The starting design is a nanobody that sits across a helix and a neighbouring strand of its target, a Fis family transcriptional regulator.

Target: MRKSDKKVENLIIGVLTEVCEDTLKDYDGFLWVTHTVKFTSFPQSLKIICVFETDQYRANFFKGEGHQHVSTVIQKAFNKVGVSLKSASKQISYDIKY

Starting nanobody: QVQLVESGGGLVQTGGSLRLSCAASGRTFSIETMGWFRQAPGKEREFVSSIILGIGRTFYANSVKGRFTISRDNAKNTVYLQMNSLKAEDTAVYYCAAHDGIDVRRLLGEEDLYWGQGTQVTVSS

Modelled complex:
Amino acid sequence: MRKSDKKVENLIIGVLTEVCEDTLKDYDGFLWVTHTVKFTSFPQSLKIICVFETDQYRANFFKGEGHQHVSTVIQKAFNKVGVSLKSASKQISYDIKY
Amino acid sequence: QVQLVESGGGLVQTGGSLRLSCAASGRTFSIETMGWFRQAPGKEREFVSSIILGIGRTFYANSVKGRFTISRDNAKNTVYLQMNSLKAEDTAVYYCAAHDGIDVRRLLGEEDLYWGQGTQVTVSS
């Protein structure tokens, strides 16, 4: 991993930690957030995965407009560090713990 | 897929110090958080400390704050737990744990973590 890639990785983790502590932890059934990225095509390659305990918690999250809110929060959080996510809502997925 | 190996446990007197190490090997590139849990005989396993590897943010159980310090050496894929001012109540098997995500509660189900084999810490007077 190049030093520049490590800086990008640390930046992503820092933003997601803030989003997790400020926003995601308050949604019922939310467990953790993780990501994947191809550094050569960051930021468009960034994928963010929010994991819920059960499908019912994930379904309740969507009923409560959680996706719209979380997408906005994540986009704003990345903007603070100079990263524009033009398709934030398409770069976030929601999974369940198996 | 990920193997964790603890070392540094042993017998120490009250007030003493020990340093635990946990080396990670295998497919470690996805691991975002590492930490320590402990289990005393007859008790449930409890969270001790964790660190988010990429940014170095640390978390501690209230019972160990000010006495224990978690740190990392990302080049060696290793985390450390410096344990000072040890008390009899710190006697336990200490387990290293790893996770591929950032958790919100530090209360993950045990099947969600990679675990080490454990290292015994015994604090005697």

Numbering is sequential along each chain, not by an antibody scheme. All structures and binding effects here are predicted by computation, not measured in a laboratory.

CDR2 lays I52 and I55 against the helix, and its R57 forms a salt bridge with target E21. In CDR3, I102 and V104 also meet the helix, while the I102 backbone hydrogen-bonds to that of target V33. The binder's H99 rests on target W32, and its E111 and D112 pair with target K97. In CDR1, E32 hydrogen-bonds to target H35, close to target E9. Each mutant is made from the incumbent, the best design so far, and compared with it.

D103Q is predicted to destabilize the complex greatly. The CDR3 aspartate only grazes target C20, L31 and W32, yet with neutral glutamine the nanobody can no longer be placed reliably. Such light contacts do not explain the loss. The starting design stays.

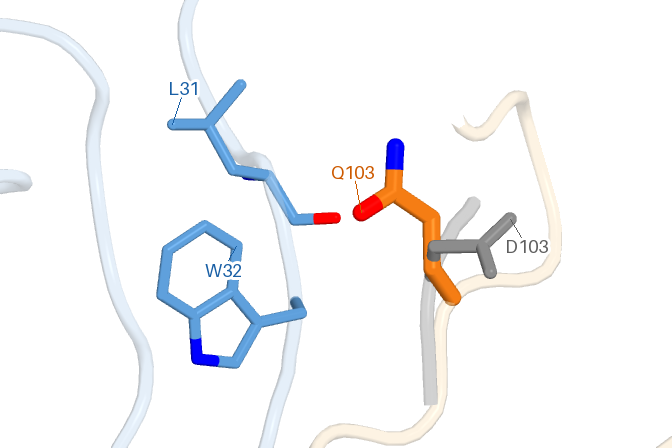
D103Q beside target L31 and W32, with the old side chain gray, the new one orange and target residues blue. Throughout, dashed lines are the polar contacts of just the one model drawn; the description keeps to bonds found in a majority of the models.

E32K+L53T+L108R+E111D scores far above the start and becomes the incumbent. Binder K32 gives up the hydrogen bond to target H35, but forms a salt bridge with target E9 and leans on target I13. Turning repulsion into attraction is a plausible cause, though no change is isolated. Binder T53 skims target I13, and binder R108 and D111 hold no lasting contact. The gain comes despite losing the salt bridges to target K97 and the backbone hydrogen bond from binder D100 to target T34.

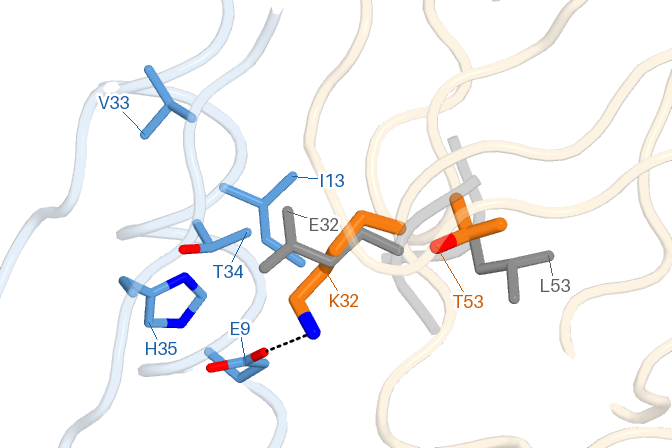
E32K and L53T with target E9, I13, V33, T34 and H35.

F29S+K32L+R106G+R108L scores below the incumbent. Leucine at binder position 32 still reaches target I13 but cannot pair with target E9, and serine at 29 loses the phenylalanine's contact with target M1. Binder positions 106 and 108 have no steady partner before or after, so the CDR1 losses are the likelier cause.

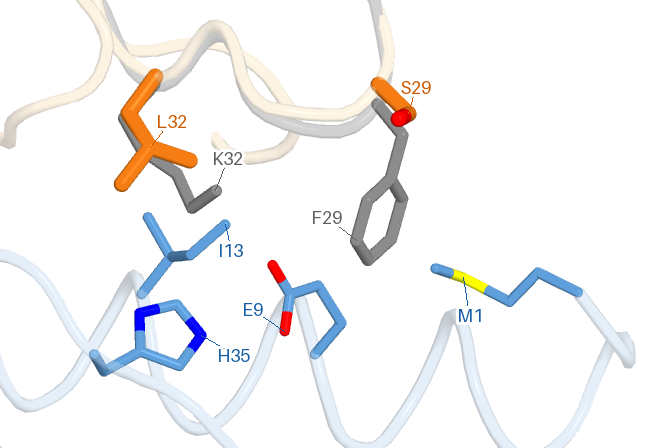
K32L and F29S with target M1, E9, I13 and H35.

I52D+G54N+R57L+I102S is predicted to destabilize the complex severely, leaving no dependable pose. In the incumbent, I102 fills a largely nonpolar patch formed by target I13, L16 and T17, which a small polar serine would cover poorly. R57L removes the charge that pairs with target E21, and I52D puts a charge near target I13. Any of these could matter, as could replacing the flexible binder G54.

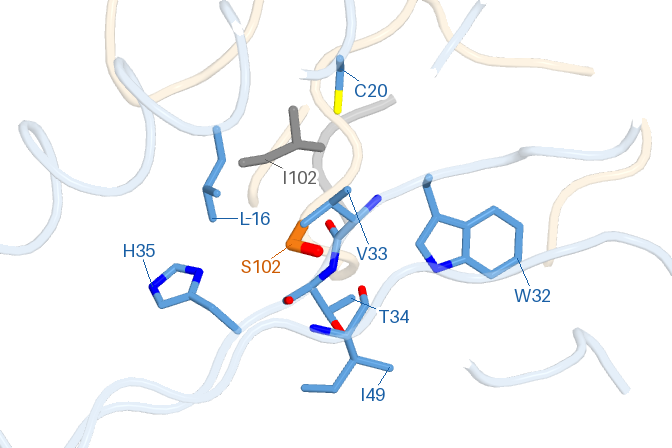
I102S laid onto the incumbent's pose, among target L16, C20, W32 to H35 and I49.

F29S+D103L+V104L+R105H scores far below the incumbent. The new leucines do find partners, with L103 against target W32 and L104 extending to target K25. However, binder H105 loses the arginine's packing and hydrogen bond at target F30, and binder S29 lets go of target M1. In CDR2, R57 slips off target T17 and F59 off target E21. The added hydrophobic contact apparently fails to repay these losses.

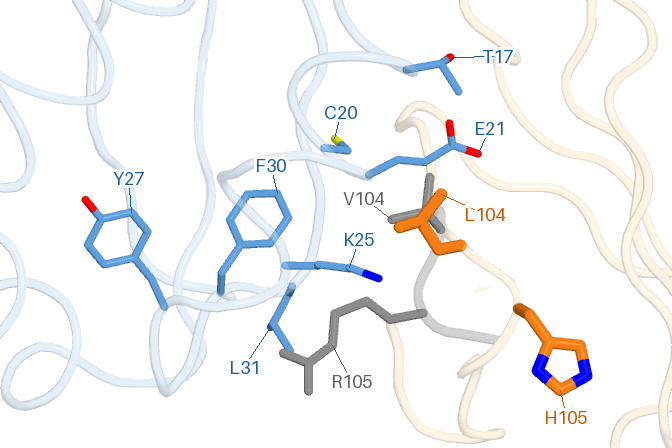
V104L and R105H with target residues including C20, E21, K25 and F30.

With I52L+G54E+D103Y, the predicted result is strong destabilization. Each new side chain makes closer contact than the old one: L52 with target T17, E54 with target I13, and Y103 with target W32. Binder I55, though, leaves target G14. Pressing a carboxylate against isoleucine may be costly, but the contacts alone do not account for so large a drop.

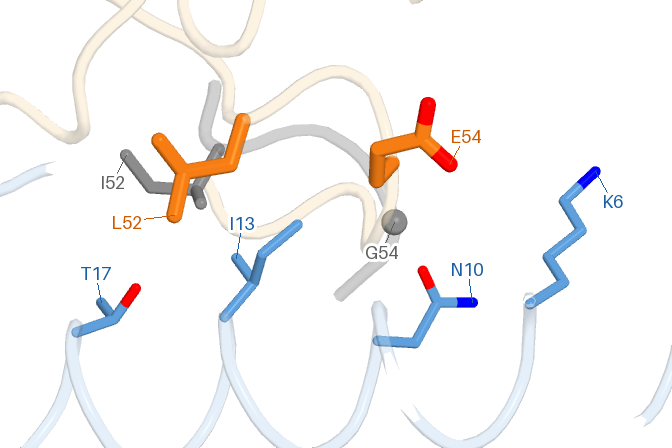
G54E and I52L with target K6, N10, I13 and T17.

I52M+R105K+D112R also scores far below the incumbent, and its placement is uncertain. Before the changes, binder R105 hydrogen-bonds to the backbone of target F30, and binder D112 lies against target W32. Lysine keeps arginine's charge without its flat guanidinium group, D112R reverses a charge, and I52M sets a longer chain beside the helix. Their shares in the loss cannot be separated.

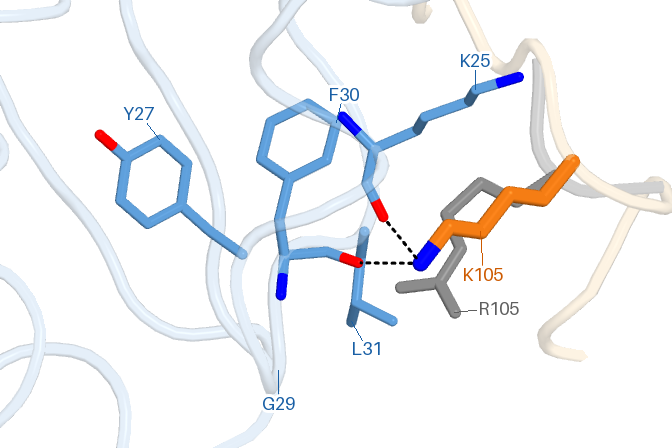
R105K near target K25, Y27, G29, F30 and L31.

I55L+V104Y+R105F is predicted to destabilize the complex substantially. Binder I55 spans target I13, G14 and T17, whereas leucine keeps only the last, suggesting that isoleucine's branching better suits the hollow a glycine leaves on a helix. Both new aromatic rings meet target K25, but the tyrosine abandons target C20 and the phenylalanine loses target F30.

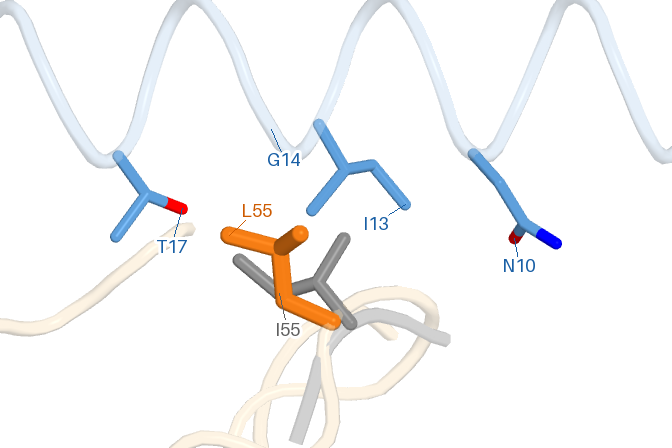
I55L against target N10, I13, G14 and T17.

The mutant K32D+I55T+D103P+R106G scores far below the incumbent. Aspartate at binder position 32 brings negative charge back beside target E9, and the smaller threonine at 55 no longer covers target G14. Binder I102 also loses target I13. Although binder V104 gains a backbone hydrogen bond with target L31, repulsion and poorer helix coverage probably outweigh it.

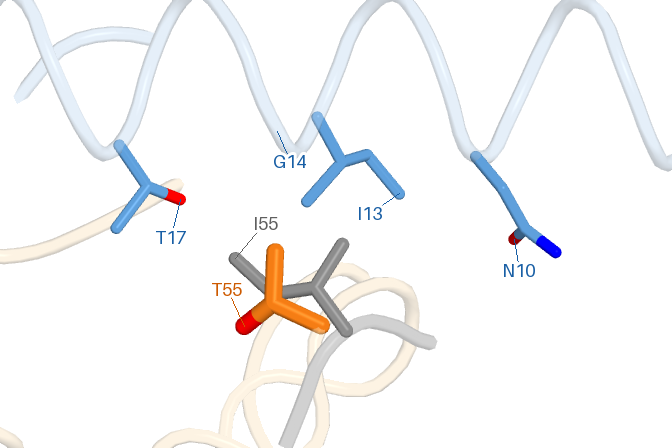
I55T against target N10, I13, G14 and T17.

F59V+D100K+G101F+I102Q is predicted to destabilize the complex heavily, and no trustworthy pose emerges. Binder residues 100 to 102 normally run along the target strand, so this mutant inserts a bulky ring there while making the hydrophobic side chain at 102 polar. F59V also removes the ring that rests on target E21. Disruption of the strand contact is a reasonable guess.

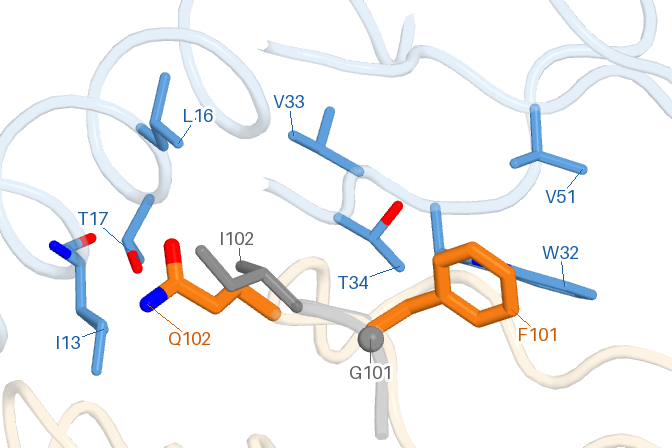
I102Q and G101F laid onto the incumbent's pose, with target I13, L16, T17, W32 to T34 and V51.

F29T scores about level with the incumbent and is not carried forward. Threonine loses the phenylalanine's contact with target M1, which therefore seems dispensable. This hints that F29S was not the main problem in the earlier mutants containing it.

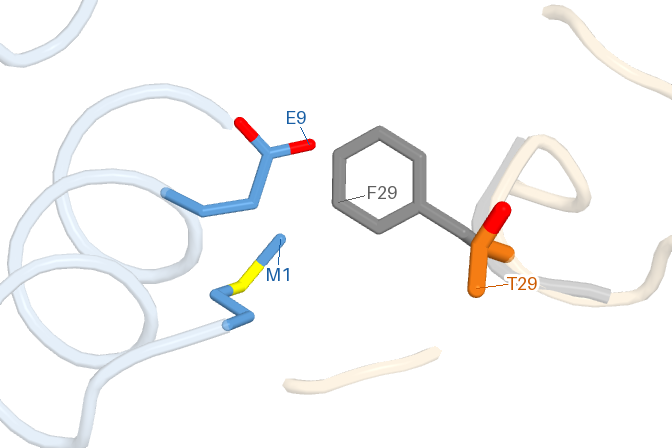
F29T with target M1 and E9.

G54P+R57A+V104D+R105K scores far below the incumbent, with no well-defined binding mode. Alanine removes the salt bridge to target E21, while aspartate replaces a valine lying against target C20 and E21. That target glutamate would thus lose a positive partner and gain a negative neighbour. Proline may also strain CDR2, and lysine may not preserve the contact with target F30.

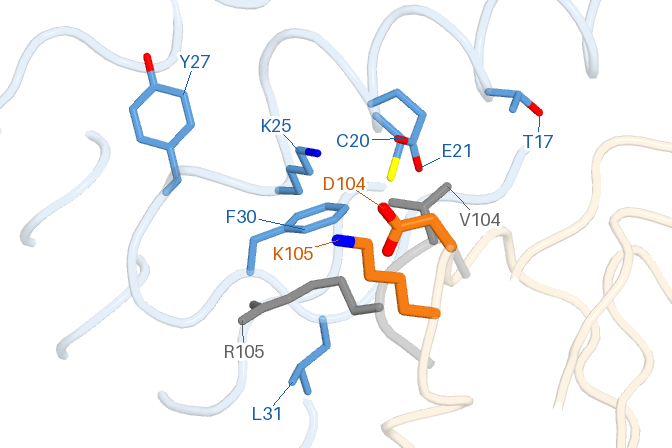
V104D and R105K with target residues including C20, E21, K25 and F30.

D103Q, now made on the incumbent carrying K32, is predicted to stabilize the complex and is kept. Glutamine settles against target W32, which aspartate only brushed, and a neutral amide may suit that aromatic surface better. Binder D112 regains its salt bridge to target K97, while binder R105 releases target F30. The same change scored far below the starting design, so its effect depends on the surrounding sequence in a way these contacts do not explain.

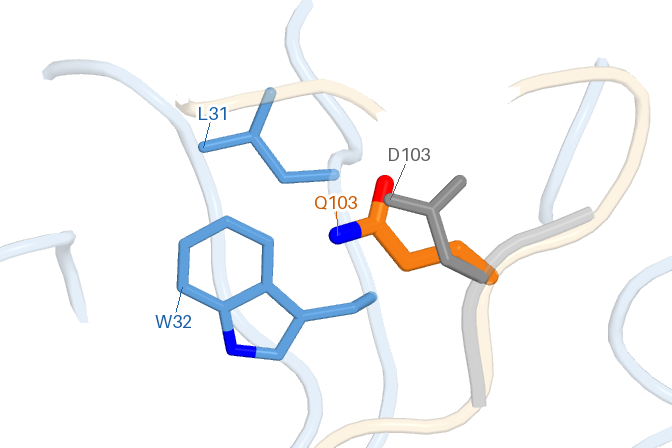
D103Q beside target L31 and W32.

G101L scores far below the new incumbent, and the nanobody cannot be positioned with confidence. The CDR3 glycine lies lightly along target W32, V33 and T34. Because this change stands alone, the loss belongs to it: probably there is no room for leucine, or the loop needs a backbone shape that favors glycine.

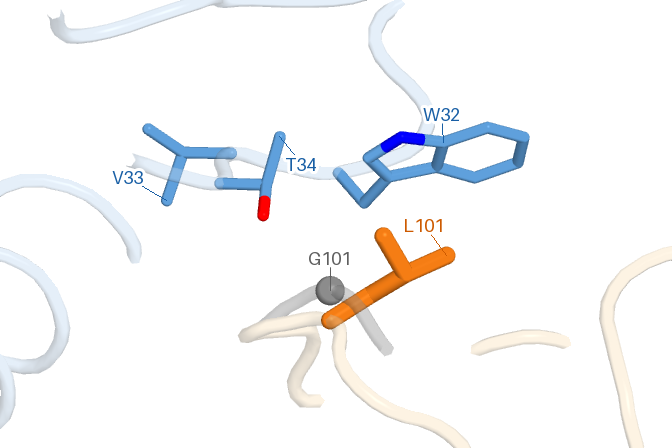
G101L beside target W32, V33 and T34.

G54A+R105G+D112L is predicted to stabilize the complex and takes over as incumbent. Alanine adds a methyl group against target I13, a small nonpolar contact where glutamate earlier brought a charge. Binder G105 gives up target K25, and binder L112 gives up target W32 and K97. Elsewhere, binder R108 pairs with target E53, albeit near the like charge of target K97, and binder E110 makes a backbone hydrogen bond to that lysine. Binder K32 loses its salt bridge. With so much rearranged, no single change earns the credit.

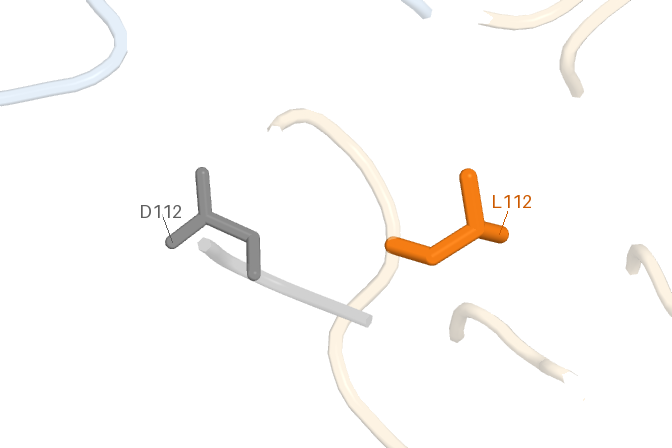
D112L, with the old binder laid onto the new pose and no target residue close enough to draw.

K32V+I52Y+I102P scores far below the incumbent and yields no reliable pose. Proline lacks the amide hydrogen that binder I102 may use in pairing with target V33, and would cover less of target I13, L16 and T17. Valine at binder position 32 removes a positive charge, and tyrosine at 52 may crowd the helix.

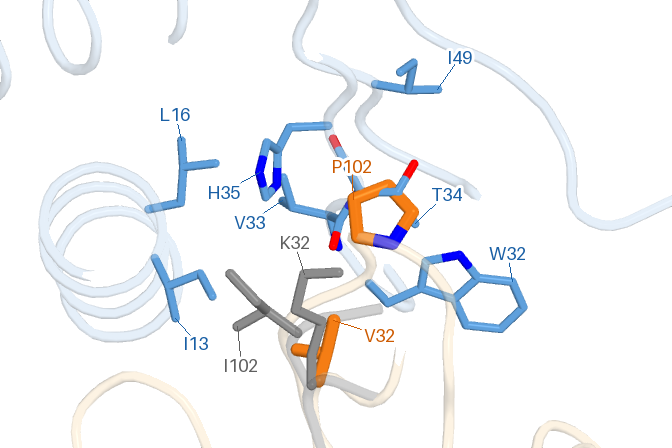
I102P and K32V laid onto the incumbent's pose, with target I13, L16, W32 to H35 and I49.

The best design overall is E32K+L53T+G54A+D103Q+R105G+L108R+E111D+D112L. It scores far above the start, and its interface is predicted with confidence.

Final nanobody: QVQLVESGGGLVQTGGSLRLSCAASGRTFSIKTMGWFRQAPGKEREFVSSIITAIGRTFYANSVKGRFTISRDNAKNTVYLQMNSLKAEDTAVYYCAAHDGIQVGRLRGEDLLYWGQGTQVTVSS

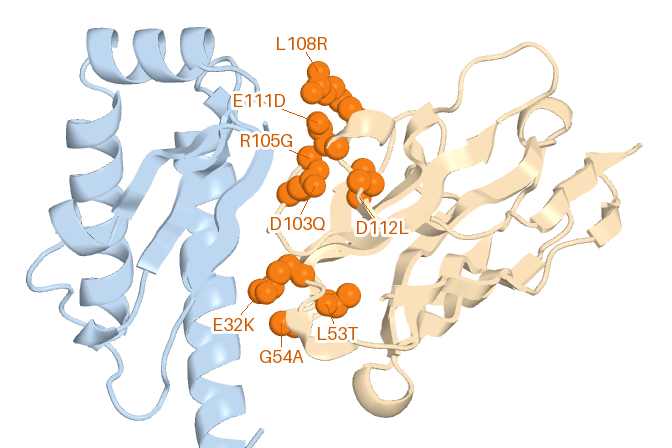
The whole final complex, with the target pale blue, the binder pale orange and side chains that differ from the start as orange spheres.

The predictions favor a binder that covers the target helix with compact nonpolar side chains: A54 on target I13, I55 on target G14 and T17, I102 on target I13, L16 and T17, and V104 around target C20. Along the strand, they favor glycine at binder position 101, backbone pairing between binder I102 and target V33, and binder H99 and Q103 against target W32, although the glutamine helps only in a suitable background.

Around this core, the favored charges complement the target: binder R57 with target E21, binder R108 with target E53, and binder D111 with target K97. Lysine at binder position 32 appears to suit the surface near target E9 and I13, even though its salt bridge does not persist. The contacts of binder F29, R105 and D112 seem expendable.

The clearest thing to avoid is bulk at binder position 101. Mutants with several changes also argue, less directly, against polar residues or proline at 102, acids at 32, 54 or 104, and replacing binder I55 or R57. Larger side chains that add contacts while displacing the binder's existing hold on the helix are not favored.